The target is a GP-PDE domain-containing protein from Verrucomicrobiota: MVMLIEAKAKGEDGTAHAALCTPAGLKELAQIVDGIGPNLARVVTWAAAGEAKVTTLVKDAHAVGLVVHPYTIRIDELPKNCPSPDALHGALFREAGADGVFTDFTDVTLAWVRR

The starting minibinder is: GAYLDGQVLVMEFESVPEGPEDLAAVEAEAEELLAEIKRLARRVPPERRAVLVSPDPGGRKRPPPEVYALIHAQLTRALAEV

Predicted complex (target, then binder):
């Protein structure tokens, strides 16, 4: 069983998901799931100047044996302040160490990963 | 389709339901793709495989979170069986 973790949203579901992203929450999840699917905003955020701010989520998940597949790479709708598709792929795969991703643009992501 | 490119497993859906009540169709397509993903995954060391999932190629339908949750649950269970 795996857990999809949505971005912070209005209402209780968004609040409950933030608690799951803590080390304690991830430790509990690891007892019942093999991986998590967080919204990519929980993995990386972007400063106004375009600098990637990688959270500890992937590191914390890996520490308890969970794989991480963030969603969704959309090269036509990059996160606010994210400067390019290359920056987004680099932040998710190289900086954060994601084990895979959901992508709406398979060929683009595949080409990047094969570099 | 489901395929392997180098050490990258790709799970690309051909049709995504446009209505929220059609999760059975998503589950059926995921099951077909994952039968192939499991065969392919045995060719790749677990520590080197990367997985790309494309439930909505081109990003035009924007399926609800339940679709992503269903697909991810099936995917990681399938990979654990390998």
């Amino acid at each position: 069983m795996v857990m999809l973790i949505e971005a912070k949203a209005k209402g209780e579901d968004g609040t409950a998901h933030a608690a799951l992203c803590t080390p304690a929450g991830l430790k509990e999840l690891a007892q019942i799931v093999d991986g998590i699917g967080p919204n990519l905003a929980r993995v990386v955020t972007w400063a106004a100047a375009g600098e990637a701010k990688v959270t500890t989520l992937v590191k914390d998940a890996h520490a308890v044996g969970l794989v991480v597949h963030p969603y969704t790479i959309r090269i036509d709708e990059l996160p606010k302040n994210c400067p390019s598709p290359d920056a987004l792929h680099g932040a998710l795969f190289r900086e954060a160490g994601a084990d895979g991703v959901f992508t709406d643009f398979t060929d683009v992501t595949l080409a990047w990963v094969r570099r | 389709g489901a395929y392997l490119d180098g050490q990258v497993l790709v799970m690309e859906f051909e049709s995504v339901p446009e209505g929220p009540e059609d999760l059975a169709a998503v589950e059926a397509e995921a099951e077909e793709l994952l039968a192939e993903i499991k065969r392919l995954a045995r060719r790749v060391p677990p520590e080197r495989r990367a997985v790309l999932v494309s439930p909505d190629p081109g990003g035009r339908k924007r399926p609800p979170p339940e679709v992503y949750a269903l697909i991810h649950a099936q995917l990681t269970r399938a990979l654990a069986e390998v």

Every structure and outcome here is a computed prediction, and none has been measured in an experiment.

What does E12R+T76I do? The binder's E12, on its second strand, hydrogen-bonds to target T106, while its T76, on the second helix, rests against target V2. Computed binding goes up, and this variant becomes the current lead. R12 now lies against T106, and I76 reaches both V2 and D34. Isoleucine probably suits the nonpolar V2 better than threonine does, though either substitution could be responsible.

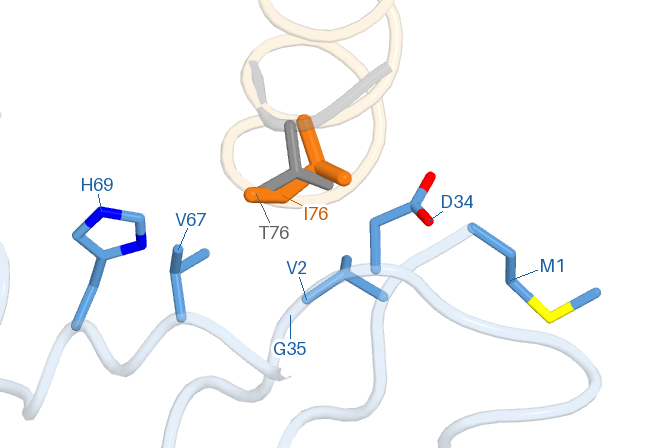
T76I near target V2 and D34, with the old side chain in gray, the new one in orange and target residues in blue. The close-ups each come from a single predicted structure, whose polar contacts are dashed; the text goes by what most predictions agree on, which may be fewer bonds.

How does D56E+G58F fare in the loop after the binder's third strand? D56 sits near the like-charged target D104, and G58 forms a backbone hydrogen bond with that same residue. Predicted binding is far weaker. E56 only grazes D104 and F58 finds no stable partner. The binder also loses P55's contact with target F102 and Y68's hydrogen bond to target R74, suggesting a disturbance beyond the substituted residues.

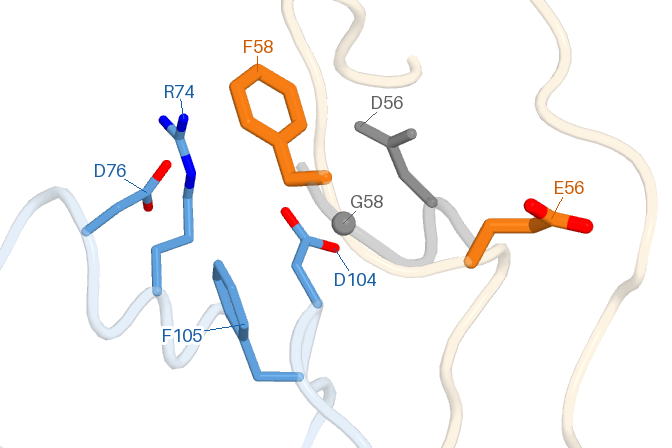
G58F and D56E beside target R74, D104 and F105.

What about G58D+A73D? Besides G58 and its bond to target D104, this changes the binder's helical A73, which just brushes target V2. The variant ranks worse. D73 gains a hydrogen bond to V2's backbone, but D58 hardly reaches D104. Both replacements for glycine lose the backbone bond, so the loop may need its flexibility.

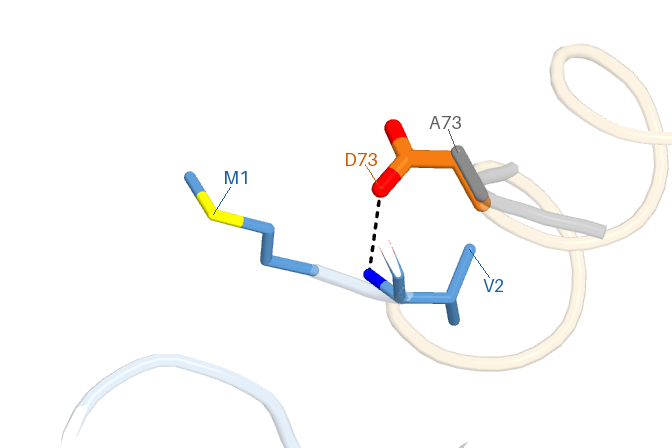
A73D beside target M1 and V2.

What happens with V53A+H72F? The binder's V53 pairs with the backbone of target V101 and T103 and touches F102. Its helical H72 nestles among target V2, I36, H69 and F102, hydrogen-bonding to H69. Computed binding goes down sharply. A53 keeps its contacts, but F72 shifts toward L4 and Y71, and binder Y68 trades its bond to target R74 for one to D104. Phenylalanine cannot supply histidine's hydrogen bond, which may help position the helix.

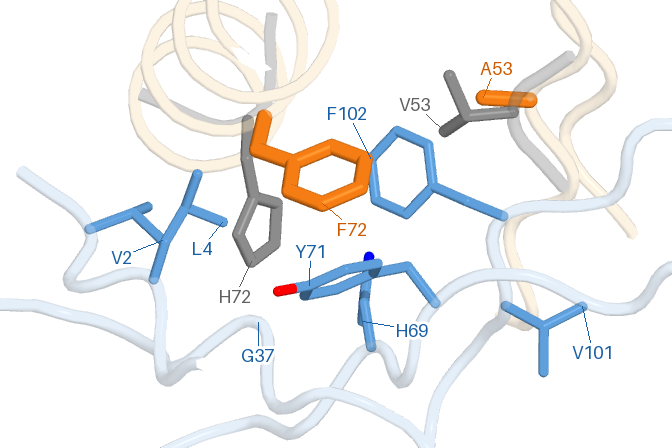
H72F and V53A with target L4, H69, Y71 and F102.

How do the strands respond to V10R+V51Q? Binder V10 leans on target L110, and V51 makes backbone hydrogen bonds with target D99 and V101. This is expected to be a much weaker binder. The model cannot place it reliably, so there are no contacts to interpret. Losing two hydrophobic, strand-favoring valines could plausibly unsettle the sheet.

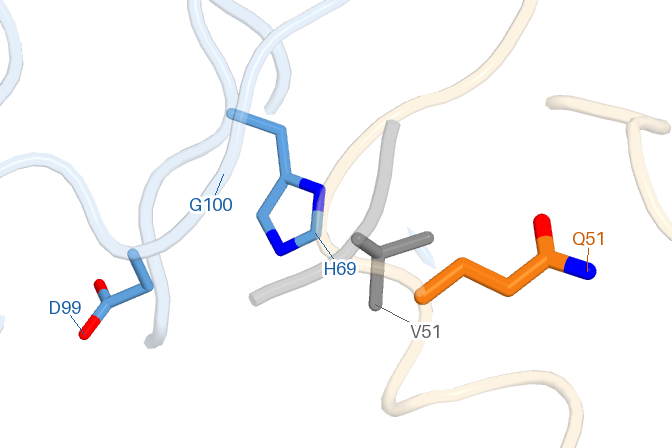
V51Q near target H69, D99 and G100.

What comes of D5Y+A73L? On the binder's first strand, D5 touches target L110 and forms a salt bridge with R114, while A73 lies at the edge of target V2. The variant ranks far worse, and its position on the target is uncertain. Tyrosine lacks the charge for that salt bridge, although the bulkier leucine may also contribute.

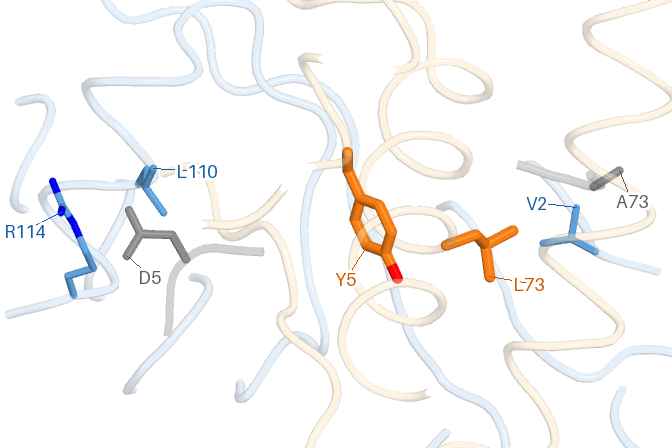
D5Y and A73L laid onto the earlier design's pose, near target V2, L110 and R114.

Does D56E+A69T change things? Binder D56 neighbors target D104, and helical A69 sits against target L4. The pair is expected to hurt badly. E56 keeps the charge repulsion, and T69 only skims V2 and L4. Binder I71 gains contact with target F102 and G59 bonds to target R74, but Y68 switches from R74 to target T72. The branched threonine may fit poorly where the helix approaches the target.

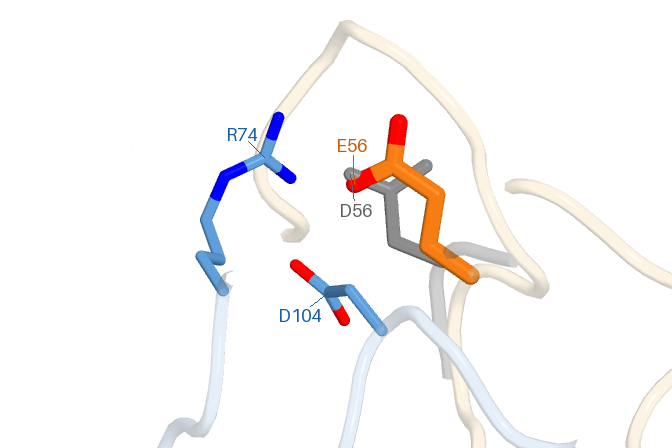
D56E beside target R74 and D104.

And V53A+R62P? V53 belongs to the binder's pairing strand. Its loop residue R62 lies against target R74, despite their like charges, and forms salt bridges with target D76 and E77. Predicted binding is much weaker, with no dependable placement of the binder. Proline removes the charge and restricts the backbone, while alanine may weaken the strand.

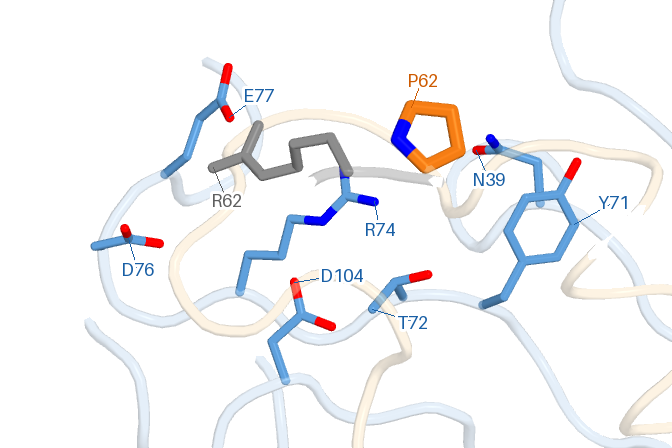
R62P laid onto the earlier design's pose, near target R74, D76 and E77.

Where does V8M+D56R lead? Binder V8 touches target L110 from the second strand, and D56 faces the acidic target D104. Computed binding goes down steeply. M8 moves to V113, while R56 forms a salt bridge with D104 but comes close to the positive R74. One repulsion is exchanged for another, which, along with the lost L110 contact, may outweigh the new bridge.

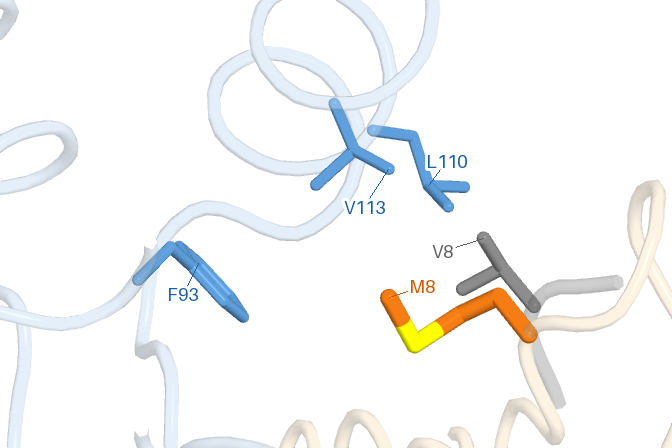
V8M near target F93, L110 and V113.

How does the helix take A73M+I76L? Binder A73 is barely within reach of target V2, and I76 touches V2 and D34. The variant ranks far worse. Both new residues contact V2, and L76 exchanges D34 for G35. Further along, binder Y68 loses target L4 and R74 and bonds to D104, hinting that the altered side chains shift the helix.

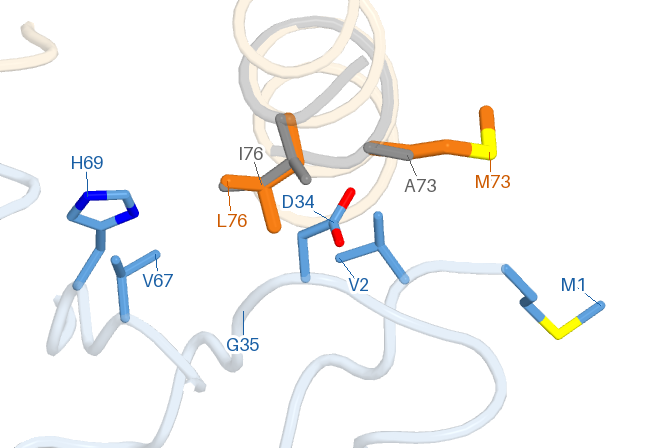
I76L and A73M with target V2, D34 and G35.

What is the effect of V53A+R62E? This trims the binder valine over target F102 and reverses the charge that pairs with target D76 and E77. It is expected to be a far weaker binder, and the model settles on no trustworthy arrangement. Glutamate would probably repel that acidic patch, but V53A accompanies it, as it did R62P.

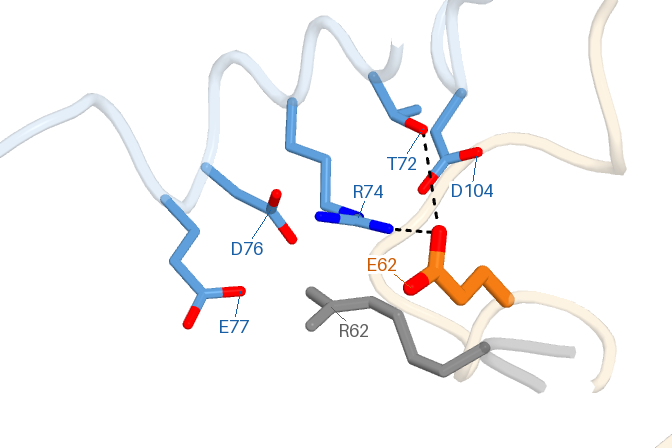
R62E near target R74, D76 and E77.

What about L52I+R62D? From the pairing strand, binder L52 contacts T109 and L110 on a target helix, while R62 holds its salt bridges. Predicted binding is weaker. I52 keeps both contacts and binder Y3 gains L110, but D62 has no lasting partner. The missing salt bridges are the likelier cause, consistent with both other substitutions at R62.

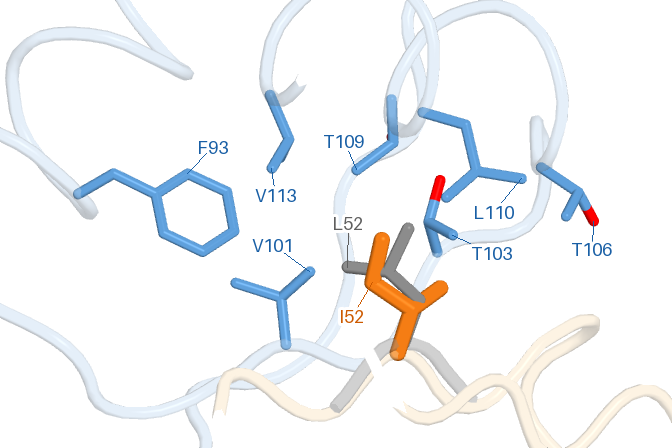
L52I among target T103, T109 and L110.

How does A50K+H72S compare? Binder A50, on the third strand, grazes target D99, and H72 occupies the site between target V2, I36, H69 and F102. Computed binding goes down. K50 reaches F93, D99 and V113 and hydrogen-bonds to the backbone of A98. S72 retains only V2 and F102, and binder V10 loses target L110. Serine is probably too small to fill histidine's place.

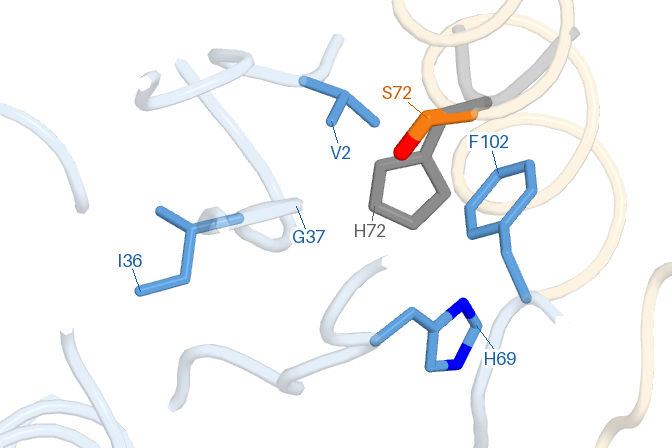
H72S with target V2, I36, H69 and F102.

Does L52M+R77Q matter? Binder L52 rests on target T109 and L110, whereas its helical R77 has no consistent target contact. The change is expected to hurt considerably. M52 keeps its partners and adds T103, and Q77 remains unengaged. The contacts do not explain this drop.

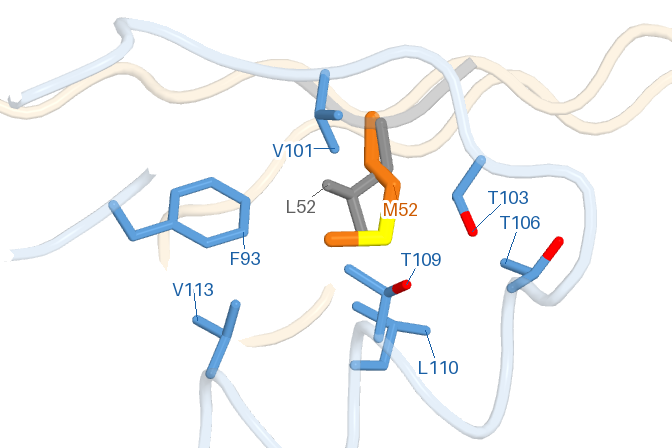
L52M among target T103, T109 and L110.

What does Y3F+A50K bring? On the binder's first strand, Y3 lightly touches target T106, D107 and L110, and A50 just reaches target D99. This is expected to be a stronger binder, and it becomes the current lead, retaining R12 and I76. F3 settles against L110, while K50 contacts F93 and D99 and bonds to A98's backbone. A more hydrophobic ring and a longer, positive side chain both seem to suit their surroundings. Neither is tested alone, but the result points to H72S as the liability in the earlier K50 variant.

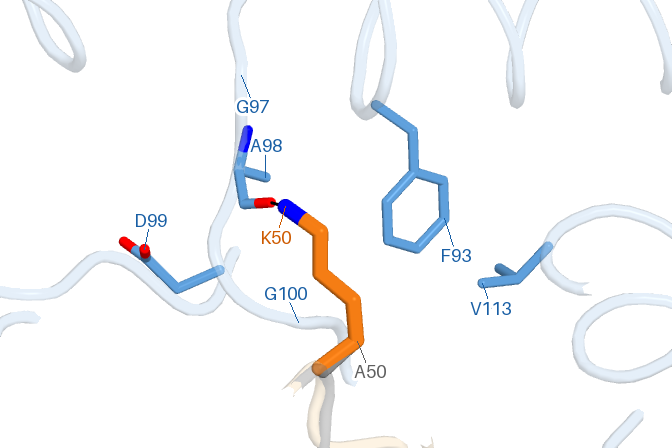
A50K near target F93, A98 and D99.

How does P57S+A73L turn out? The binder's loop residue P57 skims target D104, as A73 does target V2. Predicted binding is far weaker. S57 stays marginal and L73 meets target M3, while the binder's P55 loses target F102 and its Y68 loses the bond to R74. A looser loop or a displaced helix could account for this.

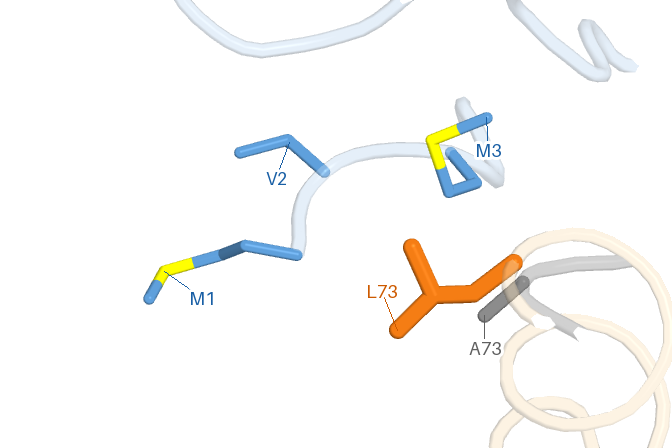
A73L beside target M1, V2 and M3.

What follows from V51L+H72F? Binder V51 pairs with target D99 and V101, and H72 hydrogen-bonds to target H69. The variant ranks much worse. L51 preserves the pairing and adds contact with H69. F72 keeps histidine's neighbors and adds G35 and G37, but lacks the hydrogen bond, suggesting that extra packing may not make up for it.

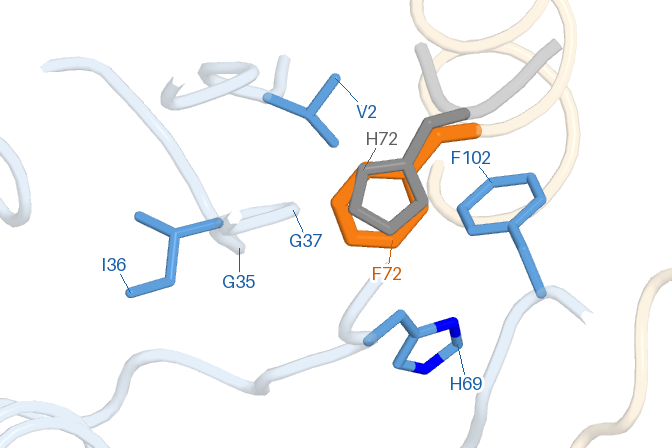
H72F with target V2, G35, I36, G37, H69 and F102.

How does the pairing strand handle K50R+L52R? Binder K50 engages target F93, A98 and D99, and L52 covers target T109 and L110. Computed binding goes down heavily, and no convincing complex emerges. Placing a charge against the hydrophobic L110 is a plausible cause, though R50 may share the blame.

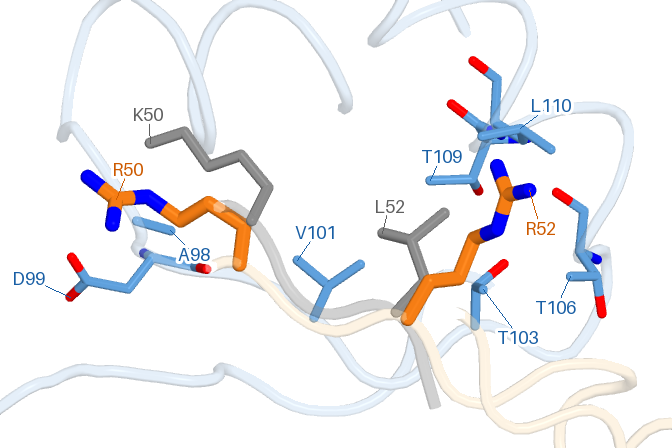
K50R and L52R laid onto the earlier design's pose, near target A98, D99, T109 and L110.

What does V53Y+H72I do? Binder V53 and H72 both touch target F102, and H72 also bonds to target H69. The pair is expected to hurt greatly, and the binding arrangement is unresolved. Tyrosine may crowd the site, while isoleucine cannot make the side-chain hydrogen bond.

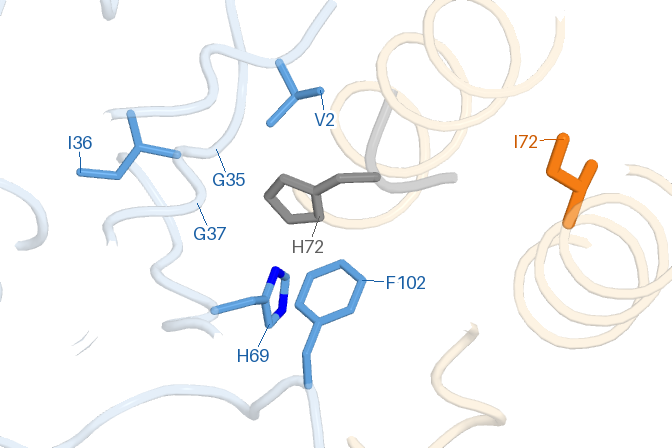
H72I laid onto the earlier design's pose, near target V2, I36, H69 and F102.

The best design overall carries Y3F+E12R+A50K+T76I. It ranks far better than the start, with a confidently modelled interface in which R12 also forms a salt bridge with target D107.

Its sequence is: GAFLDGQVLVMRFESVPEGPEDLAAVEAEAEELLAEIKRLARRVPPERRKVLVSPDPGGRKRPPPEVYALIHAQLIRALAEV

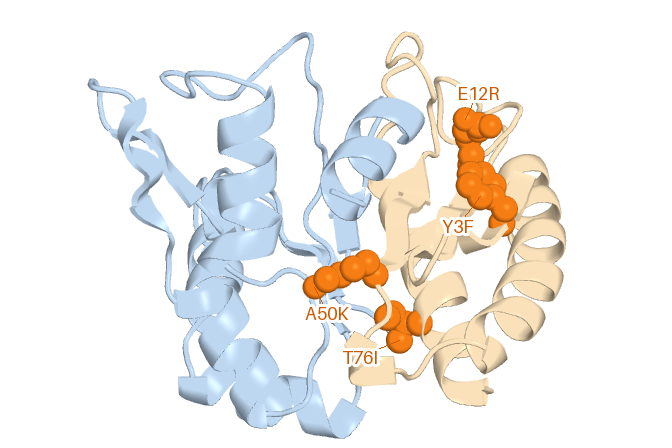
The final complex, with the target in pale blue, the binder in pale orange and the substituted side chains as orange spheres.

For this target, the predictions favor a binder strand that pairs through V51, V53 and S54 with target D99, V101 and T103. Beside it, hydrophobic F3, V8, V10 and L52 cover target L110. Charged side chains line the edges: binder D5 meets target R114, R12 meets D107, K50 lies by D99, and R62 reaches E77 and D104. The binder's helix appears to need H72 bonded to target H69, Y68 bonded to target R74, a small residue at 73 and a nonpolar one such as I76 against target V2.

Because substitutions come in pairs, individual preferences remain inferences. Still, the predictions argue against replacing binder V53, G58, R62 or H72, enlarging A73, or putting charges against target L110. An added contact or salt bridge is no guarantee of stronger predicted binding, especially when existing hydrogen bonds are lost.